# Designing a minibinder against the putative ribonuclease VapC4

A phenylalanine on the target's N-terminal helix sits at the heart of this site, flanked by two more and surrounded by greasy side chains from the starting binder. The target is the putative ribonuclease VapC4 from Candidatus Altarchaeales, possibly just one domain of it, and the binder is a helical protein of 88 residues. Every structure and outcome here comes from prediction, and none has been measured.

Target sequence: MCCVLCFFTYFIMKKVIIDTNFLLIPEKFHLDIFYEISLLVPGCEFIVMDGTFRELEGIKKDRNAANISLKILEKFKDKYTVYESNKDKNYKTVDEEILDVANDNSFIVCTDDKDLKRKLKEIDVGTITLKHKSRIDFG

Starting binder: SREREMMRRYFRVFFEALEALRDHLSERDYERAMRQARERRLELRSGRRVFEFIAMLFVRLAKLGGPEVRRIIEEYGQRLIDIYEAGQ

That central residue is target Phe8, and its companions are Phe7 and Phe11. Binder helices 3 and 4 cover them, while helix 2 lies near target Arg135 and Asp137. Each variant carries substitutions made in the template, meaning the best binder so far, and is compared with it.

## R48M/R60E/E74S/G77Q

R48M/R60E/E74S/G77Q is predicted to be damaging. In the template, binder Arg48 rests against target Phe11, and binder Glu74 packs on target Val4 and hydrogen-bonds to its backbone. Binder positions 60 and 77 only graze the target.

The variant has no reliable docking, so its contacts can't be read. Serine may be too short to replace the glutamate, and methionine lacks the positive charge that suits an aromatic face.

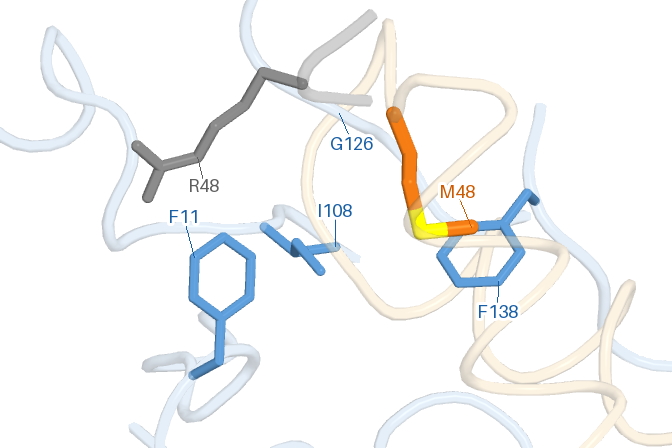
R48M laid onto the template's pose near target Phe11 and Phe138, with the old side chain gray, the new one orange and target residues blue. Throughout, dashed lines are the polar contacts of just the one model drawn; the description keeps to bonds found in a majority of the models.

## F51I/E52Q/A55L

The prediction for F51I/E52Q/A55L is that it is damaging. Binder Phe51 normally spans target Phe7, Phe8 and Phe11, binder Glu52 forms a salt bridge with target Lys14, and binder Ala55 sits against target Phe8.

No convincing complex emerges. Plausibly isoleucine covers the rings poorly, glutamine gives up the charge pairing, or leucine crowds a space that fits a methyl group.

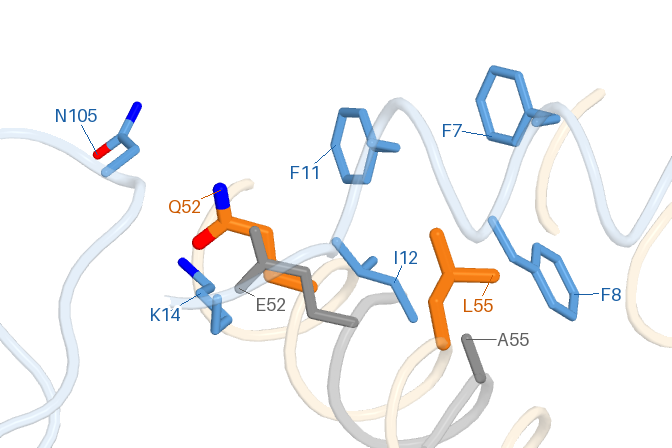
E52Q and A55L beside target Phe8, Phe11 and Lys14.

## R35P/R48W/E74L

R35P/R48W/E74L is also predicted to be damaging, and its placement on the target is uncertain. Removing binder Arg35 might ease repulsion from target Arg135, but proline tends to break a helix. Tryptophan changes the shape and charge offered to target Phe11, and leucine cannot reproduce the hydrogen bond from binder Glu74 to target Val4.

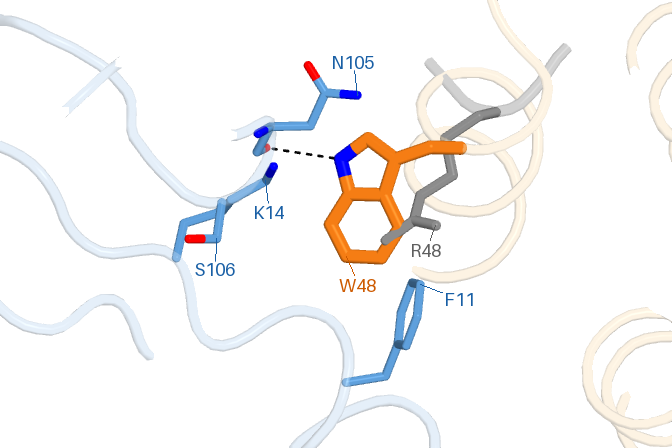
R48W near target Phe11, Lys14 and Asn105.

## R60Y/E74D/L80F

R60Y/E74D/L80F is predicted to be tolerated, with no real change, so the template stays. Binder Tyr60 packs on target Leu39, which the arginine only brushed, and binder Phe80 takes over the leucine's contact with target Phe8. Binder Tyr84 also reaches target Phe7.

On the other hand, the shorter binder Asp74 hardly reaches target Val4, and binder Gln78 loses it. Gains and losses may simply cancel.

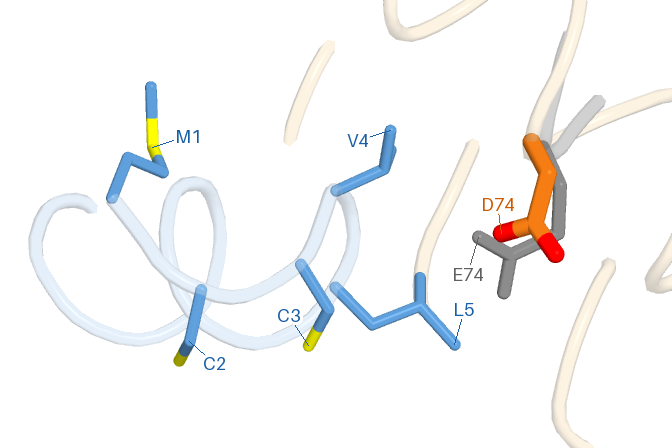
E74D beside target Cys2, Val4 and Leu5.

## R49N/F51A/E74A/I81E

Together, R49N/F51A/E74A/I81E are predicted to be damaging. The template's Arg49 holds target Asp124 through a salt bridge and a backbone hydrogen bond, while its Phe51, Glu74 and Ile81 cover the target's N-terminal helix.

The variant finds no dependable pose. The alanines strip away packing surface, and binder Glu81 would put a charge against target Val4, Phe7 and Phe8, so there are several likely causes.

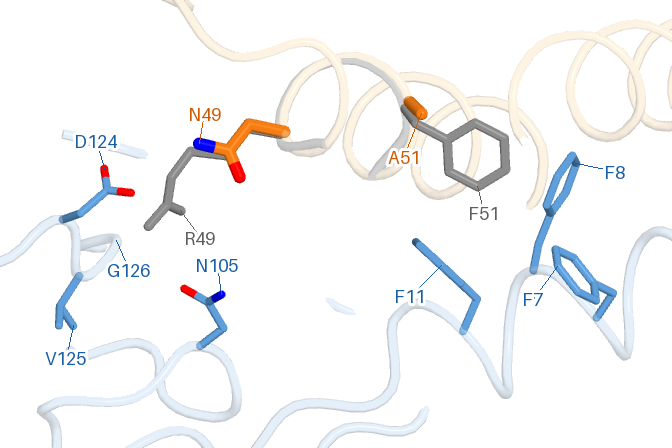
R49N and F51A laid onto the template's pose, with target Phe7, Phe8, Phe11 and Asp124.

## V59I/Y84W

V59I/Y84W is predicted to be tolerated, and the template is unchanged. Binder Ile59 keeps the valine's contacts with target Phe8 and Pro42 and extends to Ile12. Binder Trp84 lies on target Phe11, as the tyrosine did. Both positions evidently have room for a somewhat larger hydrophobic group, though the pair brings no net benefit.

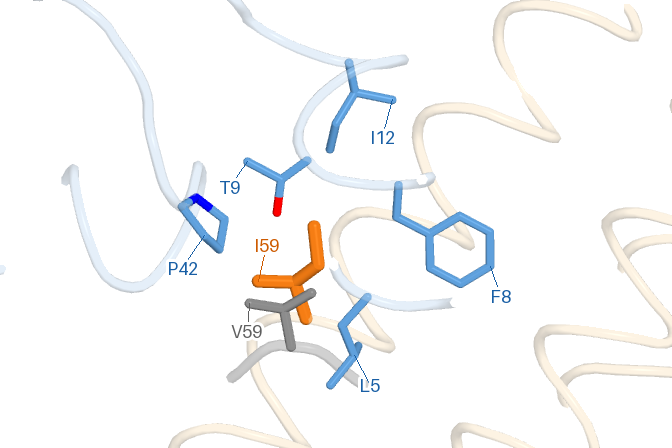
V59I among target Phe8, Ile12 and Pro42.

## I54G/Y84W

I54G/Y84W is predicted to be strongly advantageous, and it becomes the template. Binder position 54 has no lasting target contact as either isoleucine or glycine, and binder Trp84 again meets target Phe11. The new contacts are elsewhere: binder Arg49 hydrogen-bonds to target Asn105, and binder Met56 packs on target Pro42.

The contacts at the substituted positions don't explain so large a gain. Glycine usually destabilizes a helix, but removing bulk might let helix 3 settle differently. Since neither substitution is tested alone, the credit belongs to the pair.

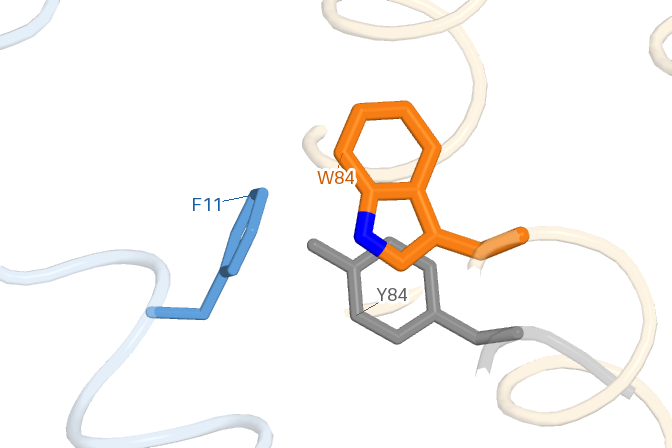
Y84W against target Phe11.

## V59I/G87F

On this new template, V59I/G87F is predicted to be tolerated, and it is not carried forward. Binder Val59 already touches target Phe8, Ile12 and Pro42, and isoleucine just trades Ile12 for Thr9. Binder Glu52 picks up target Ile12, while binder Met56 loses target Lys14. Binder Phe87 makes no steady contact, so its ring appears to add little.

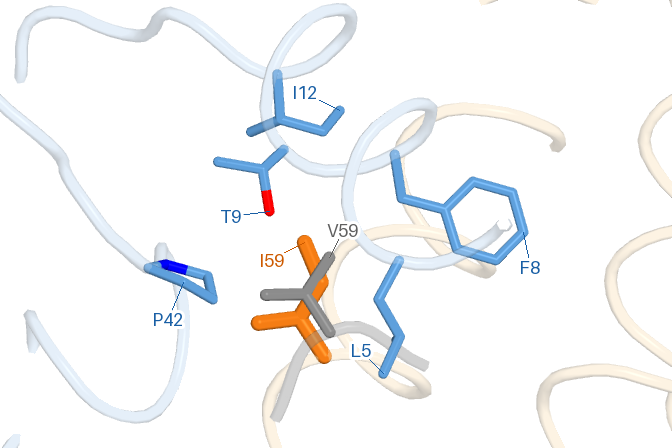
V59I with target Phe8, Thr9, Ile12 and Pro42.

## R35K/E39D/R70Y/E74K

R35K/E39D/R70Y/E74K is predicted to be severely damaging. In this template, binder Arg35 packs on target Arg135 and forms a salt bridge with Asp137. Lysine keeps the charge but neither contact, and binder Asp39 is also out of touch with the target.

Binder Tyr70 gains target Met1 and Leu5, and binder Lys74 moves from target Val4 to Met1. Meanwhile, binder Arg49 lets go of target Asn105, and binder Val59 of target Phe8. Packing at the tip of the target chain seems a poor exchange for these losses.

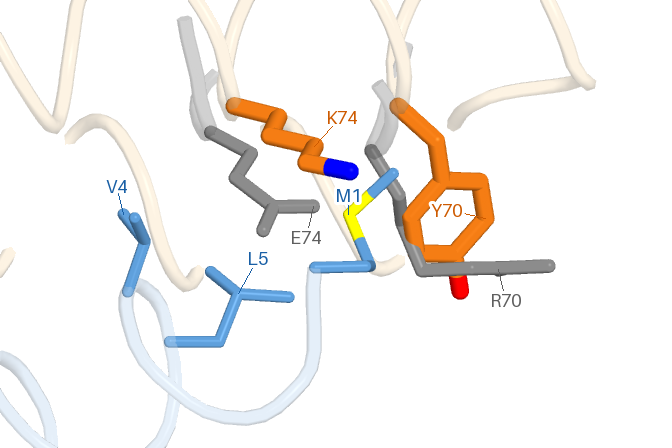
E74K and R70Y near target Met1, Val4 and Leu5.

## R40Q/F51M/Q78E

With R40Q/F51M/Q78E, the change is predicted to be advantageous, and this variant becomes the template. Binder Met51 covers the same target phenylalanines as before, binder Glu78 stays on target Val4, and binder Gln40 only skims target Phe138, where the arginine packed.

The gains again lie at unchanged positions. Binder Glu43 pairs with target Lys121, binder Phe53 reaches target Phe138, and binder Met56 reaches target Ile108. A smaller, neutral residue at binder position 40 may let this flank close up, but the variant doesn't isolate that effect.

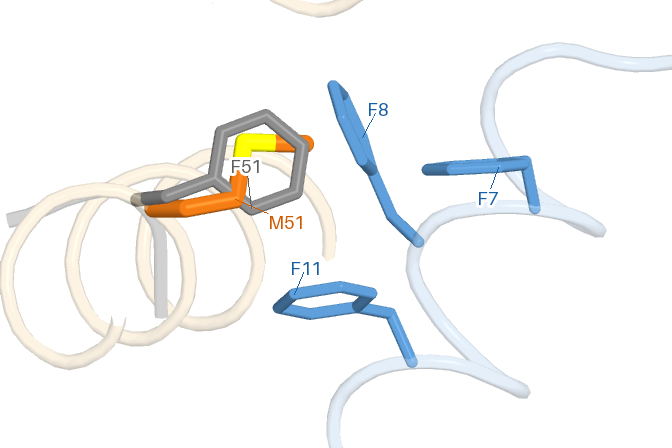
F51M against target Phe7, Phe8 and Phe11.

## M51F/V59I/K63E/E78Q

M51F/V59I/K63E/E78Q is predicted to be advantageous and takes over as the template. Binder positions 51 and 78 return to their original residues with the same target partners, so Met51 and Glu78 are not needed for a good prediction. Binder Ile59 stays on target Phe8 and Pro42, while Glu63 drops the lysine's faint touch on that proline.

Binder Glu52 and Ala55 now both reach target Ile12. However, binder Arg49 loses its salt bridge to target Asp124, binder Met56 loses target Lys14, and binder Arg45 approaches the like-charged target Lys121. Closer packing may outweigh these costs, though the contacts leave the cause unclear.

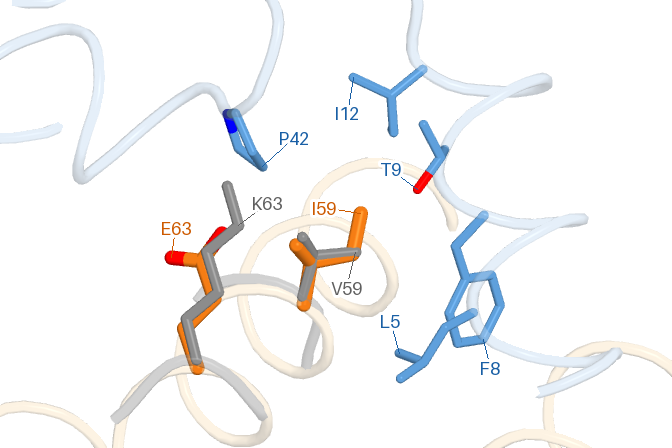
V59I and K63E near target Phe8, Thr9 and Pro42.

## E43V/R48T/E52F/Q78F

E43V/R48T/E52F/Q78F is predicted to be very damaging, leaving no credible docking. It removes the acids through which binder positions 43 and 52 pair with target Lys121 and Lys14. Threonine is also probably too short to bridge target Phe11 and Asn105 as binder Arg48 does, and binder Phe78 brings extra bulk beside target Val4.

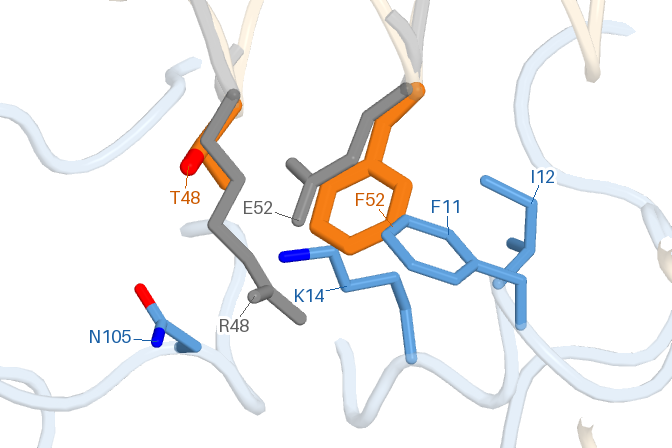
E52F and R48T laid onto the template's pose, with target Phe11, Ile12, Lys14 and Asn105.

## E39M/E43V

Heavily damaging is the prediction for E39M/E43V. In the template, binder Glu39 forms a salt bridge with target Lys131, despite lying near Asp137, and binder Glu43 forms one with target Lys121.

With both made hydrophobic, the model cannot place the binder with confidence. Because only helix 2 changes, this is the clearest sign that its acids matter, although it can't say which matters more.

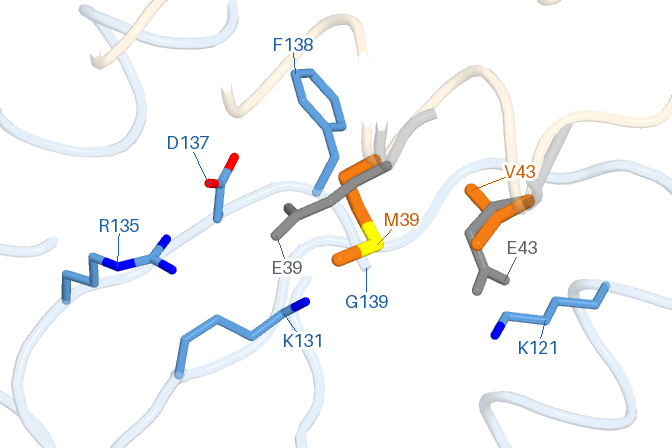
E39M and E43V facing target Lys121, Lys131 and Asp137.

## E52A/R60E/E74L

E52A/R60E/E74L is predicted to be sharply damaging, and no trustworthy pose remains. Binder Glu52 does two jobs, packing on target Phe11 and Ile12 while its carboxylate meets Lys14, and alanine is unlikely to do either. The other substitutions disturb binder Arg60 on target Leu39 and binder Glu74 on target Cys2 and Val4.

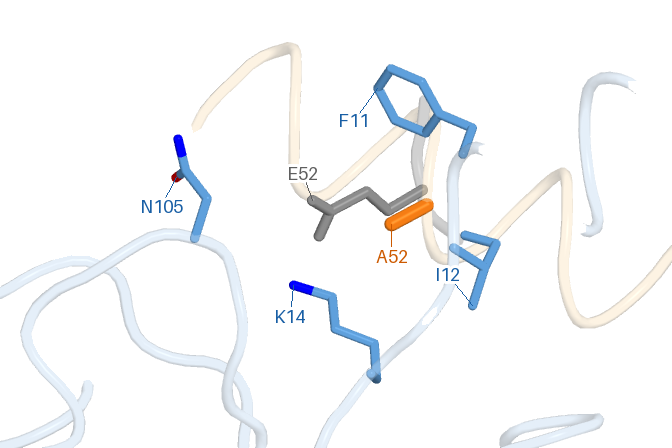
E52A laid onto the template's pose beside target Phe11, Ile12 and Lys14.

## E43M/R48Q/E74K/W84Q

The set E43M/R48Q/E74K/W84Q is predicted to be badly damaging, again without a settled complex. Methionine cannot form a salt bridge with target Lys121, and lysine reverses the charge beside target Val4. The glutamines replace binder Arg48 and Trp84, which both lie against target Phe11, and probably leave that ring less well covered.

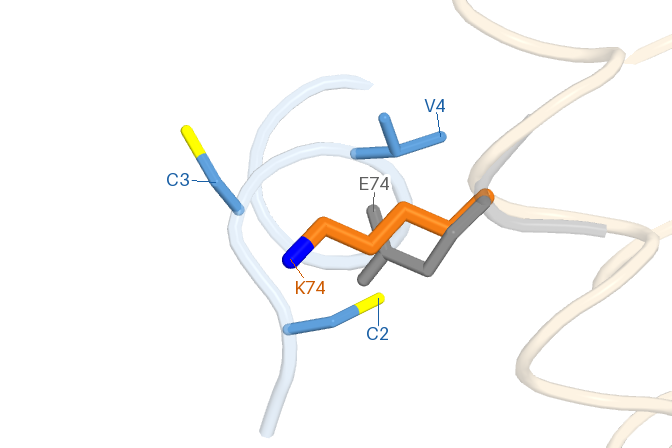
E74K laid onto the template's pose next to target Cys2, Cys3 and Val4.

## E39D/F51W/R60Y

E39D/F51W/R60Y is predicted to be strongly damaging. Yet binder Asp39 still pairs with target Lys131, binder Trp51 still covers the target phenylalanines, and binder Tyr60 still packs on target Leu39.

The differences are nearby. Binder Gln40 loses its hydrogen bond to the backbone of target Gly139, and binder Arg48 loses target Asn105. Binder Arg49 gains packing on target Asp124, and binder Arg45 moves off target Lys121. R60Y belonged to a tolerated variant earlier, so the shorter acid or the larger ring may be shifting the fit.

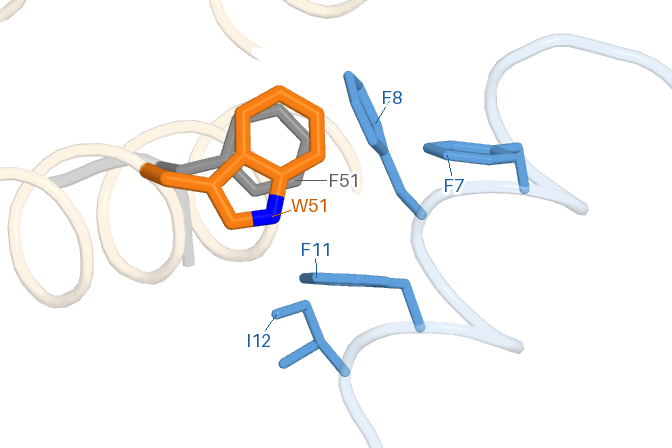
F51W against target Phe7, Phe8, Phe11 and Ile12.

## G47A/I73V

G47A/I73V is predicted to be tolerated, and the template stands. Binder position 47 stays clear of the target, and binder Val73 grazes target Leu5, where isoleucine also grazed Val4. Binder Ile59 gains target Thr9 as binder Ala55 loses target Ile12. Such small changes at the margin seem to matter little.

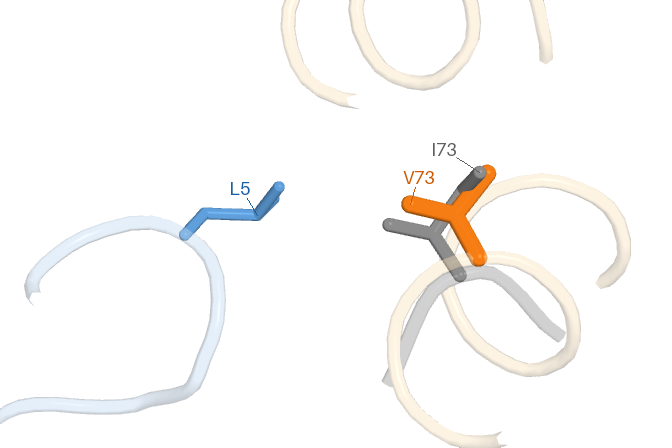
I73V near target Leu5.

## Q40E/F51M/F53Y/I73A

For Q40E/F51M/F53Y/I73A, the effect is predicted to be severely damaging, with no well-defined pose. The template's Gln40 and Phe53 both pack on target Phe138, and its Gln40 hydrogen-bonds to target Gly139. Glutamate would bring negative charge to the end of the target chain, and tyrosine adds a hydroxyl to a greasy contact.

F51M appeared in an advantageous variant, so it is a weaker suspect. I73A could loosen the binder's own packing.

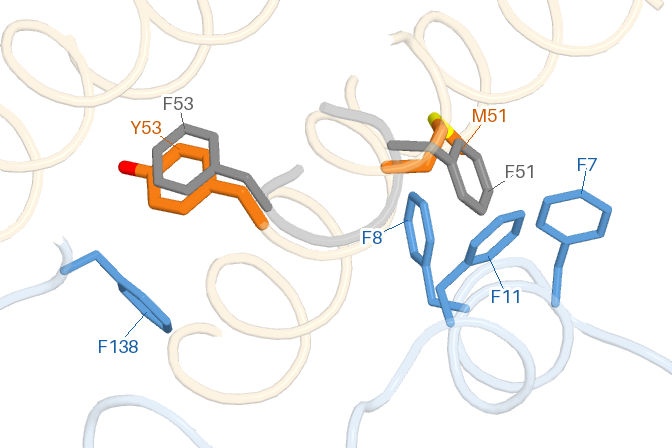
F51M and F53Y with target Phe7, Phe8, Phe11 and Phe138.

## S26A/E39D/R48H/M56F

S26A/E39D/R48H/M56F is predicted to be highly damaging, and its docking is unresolved. Binder Met56 fits among target Ile12, Val41, Pro42, Ile108 and Phe138, a pocket that a rigid ring may not suit. The variant also shortens binder Glu39, the partner of target Lys131, and binder Arg48, which lies on target Phe11. Binder Ser26 makes no steady target contact.

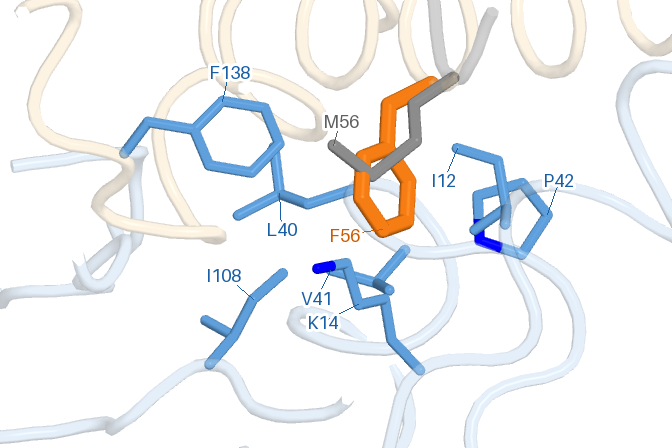
M56F laid onto the template's pose among target Ile12, Val41, Pro42, Ile108 and Phe138.

## The resulting binder

The best design comes from the M51F/V59I/K63E/E78Q variant and differs from the start by R40Q/I54G/V59I/K63E/Y84W. It is predicted to be far better than the starting binder, with a confidently modelled interface.

Final binder: SREREMMRRYFRVFFEALEALRDHLSERDYERAMRQAREQRLELRSGRRVFEFGAMLFIRLAELGGPEVRRIIEEYGQRLIDIWEAGQ

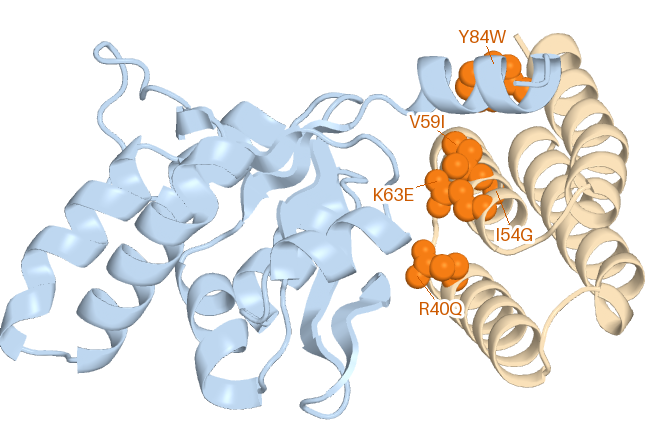
The final complex, with the target pale blue, the binder pale orange and side chains that differ from the start as orange spheres.

## What this target wants

The predictions favor a close hydrophobic cover over target Phe7, Phe8, Phe11 and Ile12. The binder supplies it with Phe51, a small Ala55, Phe58, Ile59, Leu80, Ile81 and Trp84, while Phe53 and a flexible Met56 extend it toward target Phe138. Methionine can serve at binder position 51, valine at 59, and phenylalanine at 80. The largest predicted gain pairs Trp84 with Gly54, which has no steady target contact.

Around that core, the predictions favor long polar side chains. Binder Glu39, Glu43 and Glu52 meet target Lys131, Lys121 and Lys14, and a neutral binder Gln40 suits the target's C-terminus. Binder Arg48 and Arg49 work around target Phe11, Asn105 and Asp124, and binder Glu74 lies on target Val4.

The models argue against replacing those three salt-bridging glutamates or Arg48, and against putting charge or extra bulk at tightly packed binder positions such as 55, 56 and 81. At binder position 74, only aspartate appears in a tolerated variant. Every variant changes several residues at once, so each of these preferences is an inference about predicted binding.